A surface that mixes charged side chains, small hydrophobic patches and exposed backbone asks for several kinds of chemistry at once, and any polar group that a binder covers needs compensation for the water it loses. Such was the site on a thioredoxin domain-containing protein from the Closterium peracerosum-strigosum-littorale complex, approached here with an antibody Fv. All structures and effects on binding were predictions, presumably reasonable but never measured.

The target sequence was: MPGVTNVTSKEQWAEILAGANDDGRTVIVNFTTQRCGASKMISPTFEGFSNKYTDLVFLQVDVDTVENVAEECSISATPTFQVFQGGVKVAELVGARKENLEAFIKRNN

The starting Fv was: VH: QVQLQESGPGLVKPSETLSLTCSISGVSDGFYYWSWIRQSPGKGLEWIGYILGDIRTNYNPSLKSRLTISVDTSKNQFSLKITSVTAADTAVYYCASNKIGSGSLFDYWGQGTPVTVSS VL: EIVLTQSPATLSVSPGGRASLSCRASQSVNKNMSWYQQKPGQAPRLVIYGESNRATDISPRFSGSRSGTDFNLTISRMQSGDFAVYFCQQEHKGLWTFGQGTKLEIK

Here is the predicted structure of the unmutated complex.
């Protein structure tokens, strides 16, 4: 599936954010977990948007396997979506509603 | 708490190389942009460039041909070299930093070190 | 290259008054616009980041806003410690630029 990259380490996290920033690309991140039904249900929708909004970099971070990144980003609920520009967080959406997610992506595109 | 301190010669002759070091302490886990910024007399602030760990560098295009920014992790330092300096390079030089992925830019600044380019 | 133009160059405000500082970007920039305060002999200090978020320990009297490519910093109920030079700063495609500064002085 094109479009969504699974982040597996803090090093990869930093490399992707810096690279996207240098290319002028906005990053959107889905903080997810296999333990949360809402997170699992919204993930296919997030993947679908990665094919629609091709100017954005779409990442997925599993909060249980990449705990240090999730902690650095202050994640307390899943799903949480965050937008990064210039290597810094510029927006956040908590929750799994598809309509809210698409509106969030559009206003941060 | 990140702390930054600039050091280096305050006087550099025209056509020579300006060389500065920034000492780093108090870093937490994560990756930081390590940046140089200068402020010319009577002018505003000018971003020079950054180094992100040993992963990536990026330079202000107007200065790029004369710049090197490097990091020495064993000494917790990063450095700036500007070659072929002229009077236009006279400025107060700051090191500055932020953690990548944070909500803000340039959270941490050194106190600044003045550099004069003069014969 | 993106140019940030600040206006006015100097703004005189009485203590207790309200200051409004403007920063215009020459084209669209990212949503990470910041404002810095600088007092004589000191390094700049971050006051606003992400257009409207106050940095740590910054008074609620400071607020930032955006309309298109126009950015504003507002300081209400001016206190002696607020008189300084203020710079806006933007990032786009990994390149950072600063405005030329607005000096905020006692009227």
């Amino acid at each position: 599936m094109p479009g969504v990259t699974n982040v597996t380490s803090k090093e990869q996290w930093a490399e992707i954010l810096a690279g996207a920033n240098d290319d002028g690309r906005t990053v959107i991140v889905n903080f997810t977990t296999q333990r949360c039904g809402a997170s699992k249900m919204i993930s296919p929708t997030f993947e679908g948007f990665s094919n629609k909004y091709t100017d954005l970099v779409f990442l997925q971070v599993d909060v249980d396997t990449v705990e240090n990144v999730a902690e650095e980003c202050s994640i307390s609920a899943t799903p949480t979506f965050q937008v990064f520009q210039g290597g810094v967080k510029v927006a956040e959406l908590v929750g799994a509603r598809k309509e809210n997610l698409e509106a969030f992506i559009k206003r941060n595109n | 708490q990140v702390q930054l301190q600039e050091s280096g010669p305050g006087l550099v002759k025209p056509s020579e190389t300006l060389s500065l070091t920034c000492s780093i302490s108090g870093v937490s886990d994560g990756f930081y942009y390590w940046s140089w910024i200068r402020q010319s007399p009577g002018k505003g602030l000018e971003w020079i460039g950054y180094i992100l760990g040993d992963i990536r560098t990026n330079y202000n295009p107007s200065l790029k041909s004369r710049l090197t920014i490097s990091v020495d992790t064993s000494k917790n330092q990063f450095s700036l070299k500007i070659t072929s300096v002229t009077a236009a390079d006279t400025a107060v030089y700051y090191c500055a930093s932020n953690k990548i992925g944070s909500g803000s830019l340039f959270d941490y600044w050194g106190q600044g070190t003045p550099v004069t380019v003069s014969s | 290259e993106i140019v940030l133009t600040q206006s006015p160059a100097t703004l005189s405000v009485s203590p207790g008054g309200r200051a409004s500082l403007s920063c215009r970007a020459s084209q669209s920039v990212n949503k990470n616009m910041s404002w810095y305060q600088q007092k004589p002999g000191q390094a700049p200090r971050l006051v606003i980041y992400g257009e409207s978020n106050r940095a740590t320990d910054i008074s609620p009297r400071f607020s930032g806003s955006r309309s298109g490519t126009d950015f504003n910093l507002t300081i209400s109920r001016m206190q002696s410690g607020d008189f300084a030079v203020y710079f806006c700063q933007q990032e786009h495609k990994g390149l950072w630029t600063f405005g030329q500064g607005t000096k905020l002085e006692i009227k």

Numbering ran sequentially along each chain. Binder residues are marked HC (heavy chain) or LC (light chain), and unmarked residues belong to the target.

Initially, HC F31, HC I55 and HC I100 lay along the helix running from K10 to A18. HC D29 formed a salt bridge with K10, and HC R56 another with D22. HC CDR3 made backbone hydrogen bonds to G87 and K89, while the light chain reached N21, G24, Q85, V90 and N108. Each candidate was built on the incumbent, the best design up to that point.

The predicted effect of HC K99R, G101P and G103L, all in CDR3, was detrimental. The arginine formed a salt bridge with E72, and the leucine settled against L17 and G87. The proline met F84, but the glycine's backbone hydrogen bond to G87 disappeared. Stiffening and enlarging this loop may have cost more than the new contacts returned.

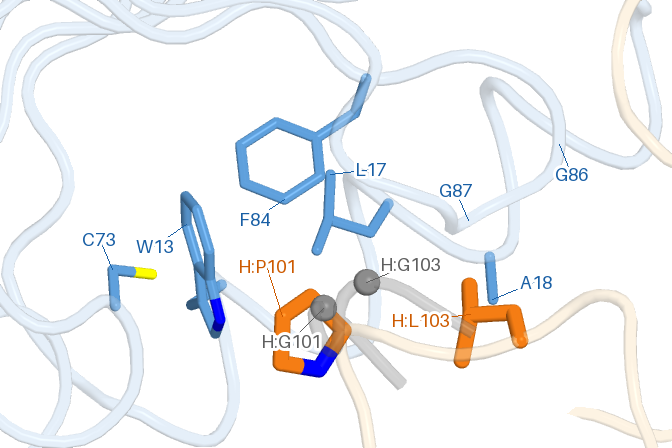
HC G101P and G103L near L17, F84 and G87, with old side chains in gray, new ones in orange and target residues in blue. Only one of the repeated predictions is pictured each time, with dashes for its possible hydrogen bonds; the text counts only contacts that most of the models share.

HC G30N, in CDR1, was expected to bind as strongly as the incumbent. The glycine had only grazed K10 and E72, and the asparagine found no lasting partner, so its amide presumably remained in water. The change was not kept.

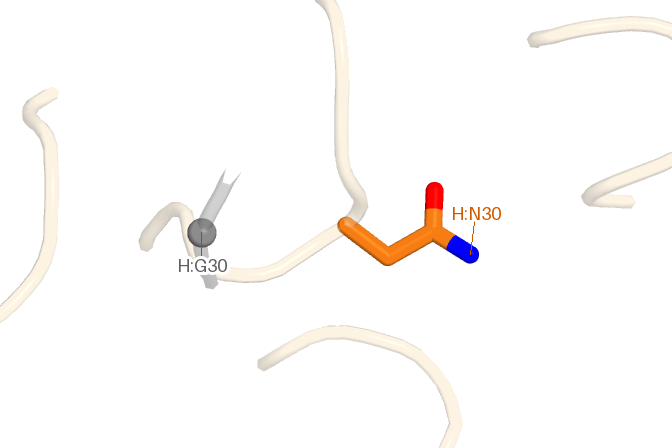
HC G30N, with the old binder laid onto the new pose and no target residue close enough to be drawn.

Against the incumbent, HC D29G, Y50G and R56A likely lost by a wide margin. Together they removed the salt bridges to K10 and D22 and the tyrosine's hydrogen bond to D22. The candidate could not be placed reliably on the target, which suggested that these polar anchors mattered collectively.

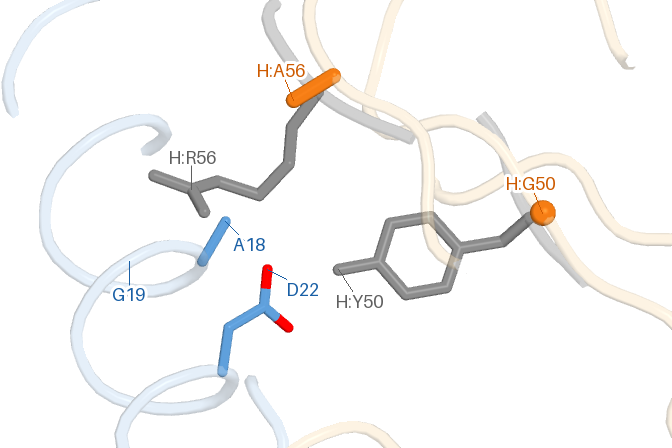
HC R56A and Y50G near A18, G19 and D22, with the variant laid onto the earlier design's pose.

Introduced together, HC F31M, HC G101F and LC G94F left the computed affinity roughly conserved. The methionine kept K10 and A14 but lost E11. HC F101 exchanged the hydrogen bond to G87 for packing against W13 and L17, while LC F94 moved its backbone hydrogen bond from N21 to D22. The salt bridge to K10 also vanished. Gains and losses apparently cancelled, and the incumbent stayed.

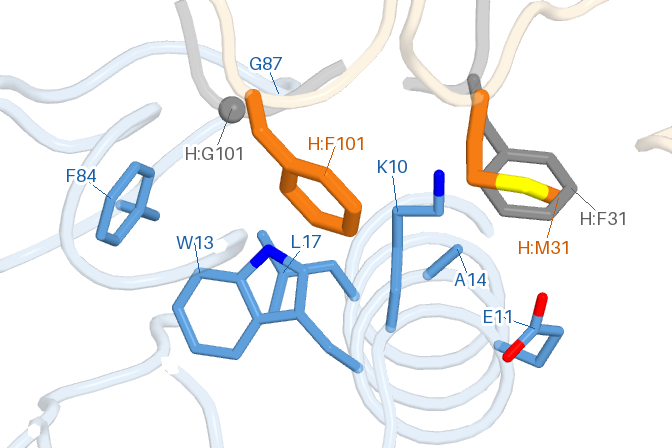
HC G101F and F31M among K10, E11, W13, A14 and L17.

The modelled effect of LC N32G, in CDR1, was favorable, and this candidate became the incumbent. The asparagine had hydrogen-bonded to the backbone of Q85, whereas the glycine only brushed Q85, V88 and V90. Elsewhere, HC G103 gained a backbone hydrogen bond to K89 and HC K99 met E72, although backbone bonds to G87 and N21 were lost. Removing the side chain may have let the Fv settle better against the strands, a benefit that could outweigh a hydrogen bond.

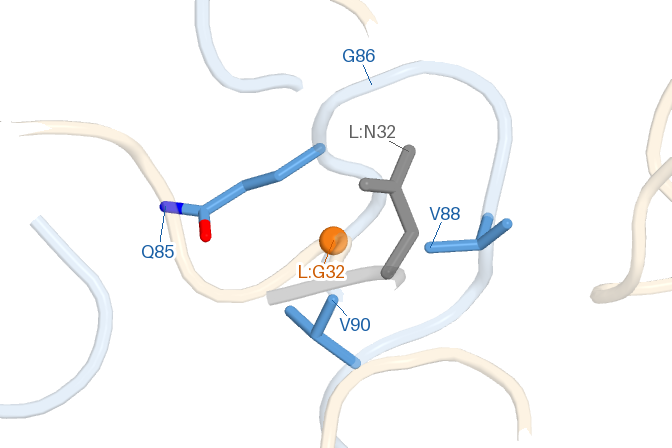
LC N32G beside Q85, G86, V88 and V90.

The candidate with HC Y33R, HC Y50R and LC G94S was predicted to bind far more weakly. In the incumbent, HC Y33 rested on A18, HC Y50 hydrogen-bonded to D22, and LC G94 bonded to the backbone of D22. No dependable pose emerged after the changes. Although an aspartate might seem to invite arginines, two more near HC R56 may have crowded the site with positive charge while removing aromatic support.

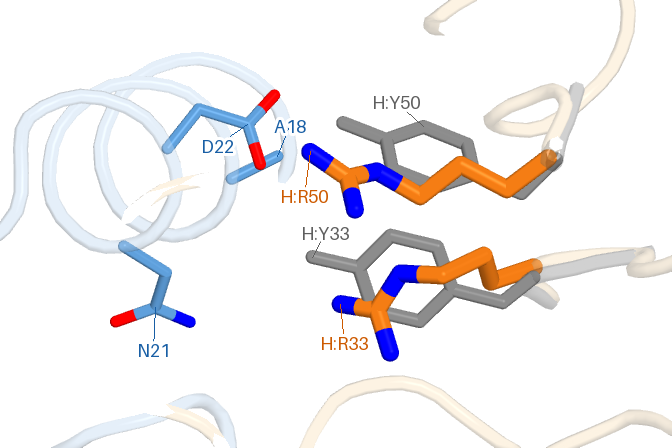
HC Y50R and Y33R near A18, N21 and D22, with the variant laid onto the earlier design's pose.

In the next comparison, LC K31R, H92F and W96Y likely won on binding, and all three were carried forward. The arginine preserved the lysine's contacts with Q85, V90 and N108, though not its bond to the backbone of R107. LC F92 covered G24, where the histidine had made no stable contact, and neither residue at LC 96 engaged the target. HC D29 also gained a hydrogen bond to N68. An aromatic ring suits the exposed backbone of a glycine, but its contribution was not isolated.

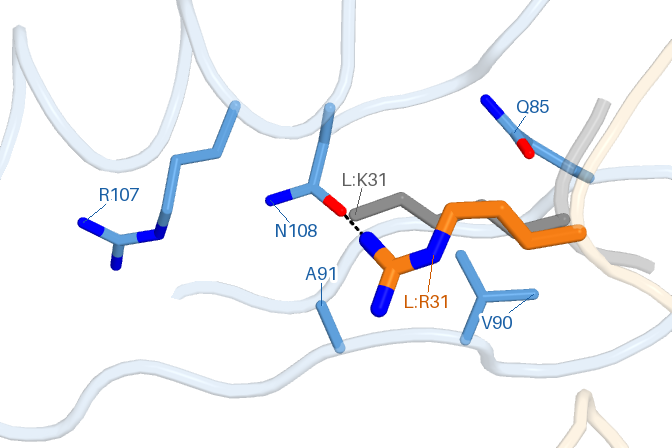
LC K31R beside Q85, V90, R107 and N108.

With HC D54N, N98R and S104G, the computed affinity was severely compromised. HC N54 came only marginally near Q12, and HC G104 lost the serine's light contact with G87 and V88. HC R98 formed a salt bridge with D22 from a previously idle position, but the Fv shifted and contacts with K10, N68 and E72 were lost.

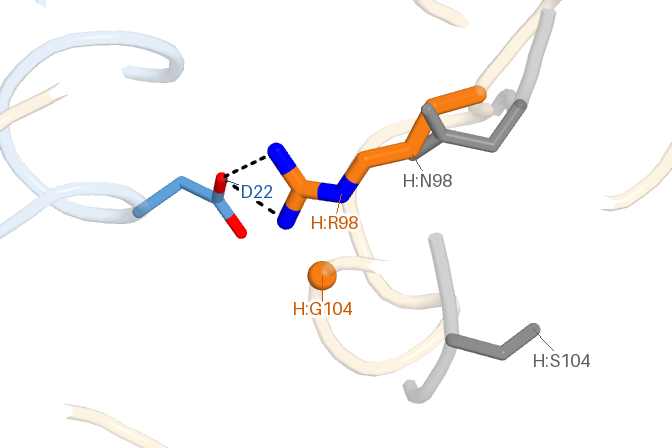
HC N98R and S104G near D22, with the old binder laid onto the new pose.

The predicted effect of HC N98R alone was also strongly detrimental. The arginine again reached D22 and the pose again moved, with HC D29 and HC F31 both losing their packing on K10. In this setting, the new ion pair seemed to come at the expense of the fit along the helix.

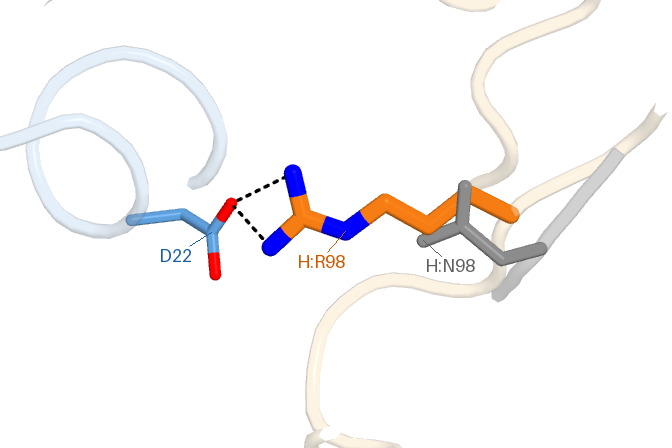
HC N98R near D22, with the old binder laid onto the new pose.

HC S104G by itself was expected to bind more weakly than the incumbent. Its faint contact with V88 persisted, that with G87 faded, and HC D29 lost its bond to N68. These small differences hardly explained the result, though a further glycine may have made CDR3 too flexible.

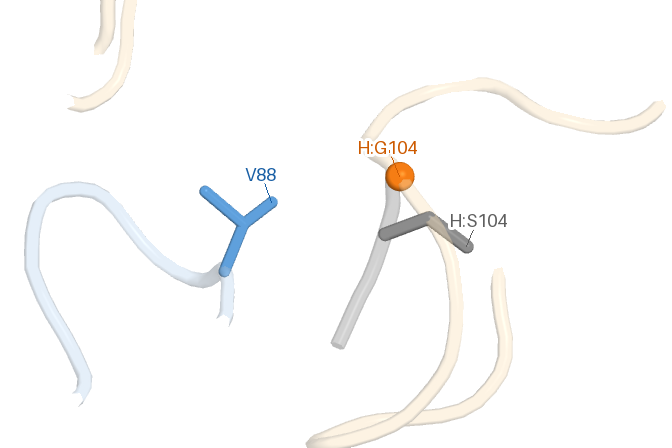
HC S104G beside V88.

Against the incumbent, HC N98R and S104G combined with LC E91F likely lost heavily. The phenylalanine removed a negative charge from beside D22 and lay against N21, D22 and G86. The arginine now bonded to the backbone of G87, and HC G104 still just reached V88, but HC G103 lost its hydrogen bond to K89. Any relief of repulsion apparently failed to offset two changes that had each been unfavorable alone.

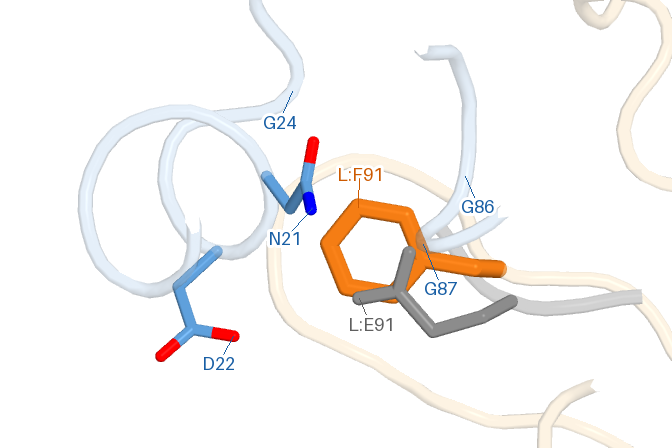
LC E91F among N21, D22, G24, G86 and G87.

HC N98R, LC N53I and LC E91F gave an improved affinity in the prediction, and this candidate became the incumbent. LC F91 again replaced the repulsive glutamate, covering N21 and G86. In CDR2, LC I53 traded a hydrogen bond to the backbone of K89 for hydrophobic contact with V90. HC R98 merely skimmed V88, while HC I100 gained G87, HC G101 bonded to W13, and HC Y50 released D22. The arginine's cost thus seemed to depend on its surroundings. Relative to the preceding candidate, this one both retained HC S104 and added LC I53, so neither could take sole credit.

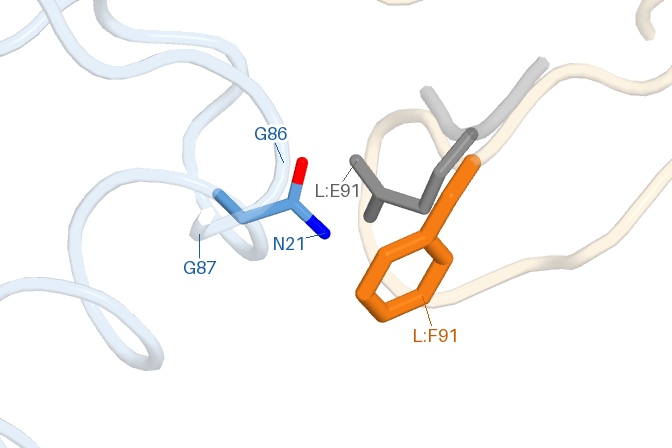
LC E91F against N21, G86 and G87.

The modelled effect of HC D54L, HC L105T and LC K93Y was markedly detrimental. The leucine removed a like charge near E11 but made no contact, the threonine still met V88, and the tyrosine added D23 to the lysine's contacts. Meanwhile, HC CDR3 lost interactions with W13, E72 and G87. The smaller, more polar threonine may have supported that loop less well.

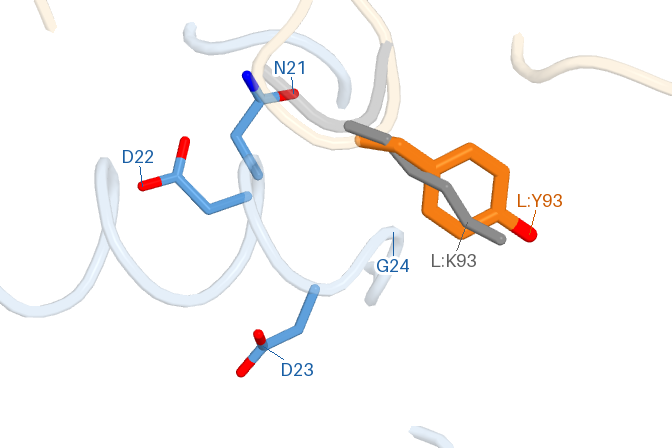
LC K93Y beside N21, D22, D23 and G24.

The candidate carrying HC F31I, HC G103F and LC F91K was predicted to bind much more weakly. The isoleucine no longer reached E11, the lysine kept N21 but lost G86, and the salt bridge to K10 broke. HC F103 leaned on K89 in place of the glycine's backbone hydrogen bonds to E72 and K89. Bulk there plausibly obstructed a close backbone approach.

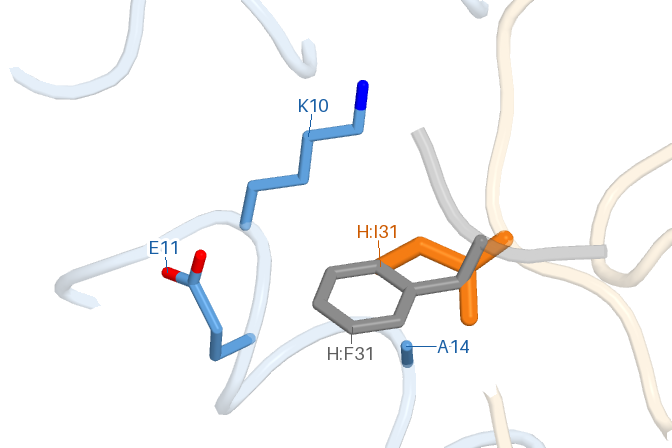
HC F31I beside K10, E11 and A14.

HC D54N, I100L and G101K likely fell far behind the incumbent. The asparagine made no contact, and the leucine lost all of the isoleucine's packing on A14, L17, A18 and G87. The lysine gave up the glycine's bonds to W13 and G87 for a glancing approach to E72, and the salt bridges to K10 and E72 disappeared. Either altered branching or a charge beside the hydrophobic patch could have unseated the loop.

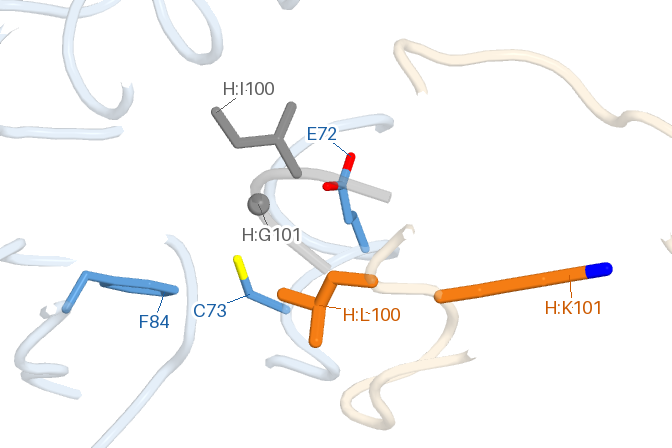
HC I100L and G101K near E72, C73 and F84, with the old binder laid onto the new pose.

With HC I100S, HC L105P and LC G94K, the expected affinity was compromised. The proline still met V88 and the lysine gained contact with D22, but the serine scarcely reached the helix, and CDR3 hydrogen bonds to G87, E72 and K89 were lost. A small polar group was probably a poor substitute for isoleucine on this nonpolar patch.

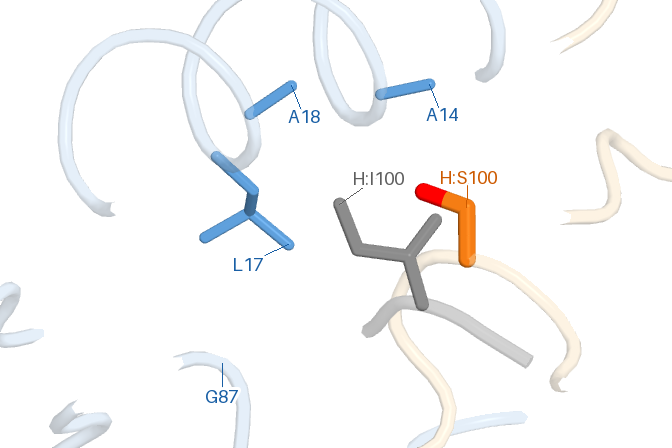
HC I100S near A14, L17, A18 and G87.

The best design therefore combined HC N98R with LC K31R, N32G, N53I, E91F, H92F and W96Y. It had a confidently modelled interface and was predicted to bind far better than the starting Fv.

Its sequence was: VH: QVQLQESGPGLVKPSETLSLTCSISGVSDGFYYWSWIRQSPGKGLEWIGYILGDIRTNYNPSLKSRLTISVDTSKNQFSLKITSVTAADTAVYYCASRKIGSGSLFDYWGQGTPVTVSS VL: EIVLTQSPATLSVSPGGRASLSCRASQSVNRGMSWYQQKPGQAPRLVIYGESIRATDISPRFSGSRSGTDFNLTISRMQSGDFAVYFCQQFFKGLYTFGQGTKLEIK

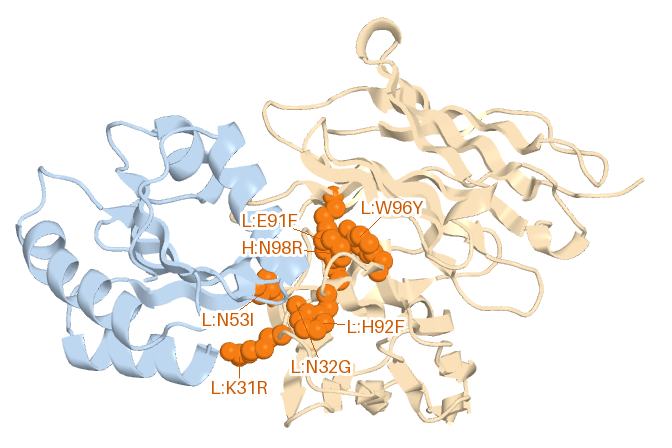
The final complex, with the target in pale blue, the binder in pale orange and side chains that differ from the start as orange spheres.

The predictions favored hydrophobic cover on the helix, from HC F31 over K10, E11 and A14 and from HC I100 over A14, L17 and A18. Around it they favored complementary charges: HC D29 for K10, HC R56 for D22 and HC K99 for E72. Glycines at HC 101 and HC 103, supported by serine at HC 104, suited backbone hydrogen bonding near G87 and K89, although phenylalanine at HC 101 was tolerated in one combination. The strands and nearby loops were best met by glycine at LC 32, a long hydrogen-bond donor at LC 31, aliphatic groups at HC 105 and LC 53 against V88 and V90, and aromatic rings at LC 91 and LC 92 against G86 and G24.

The predictions disfavored stripping the polar anchors, crowding arginines around D22, enlarging HC 103 and replacing HC I100, though most of this evidence came from grouped changes. Above all, they argued against new contacts that displaced the existing fit.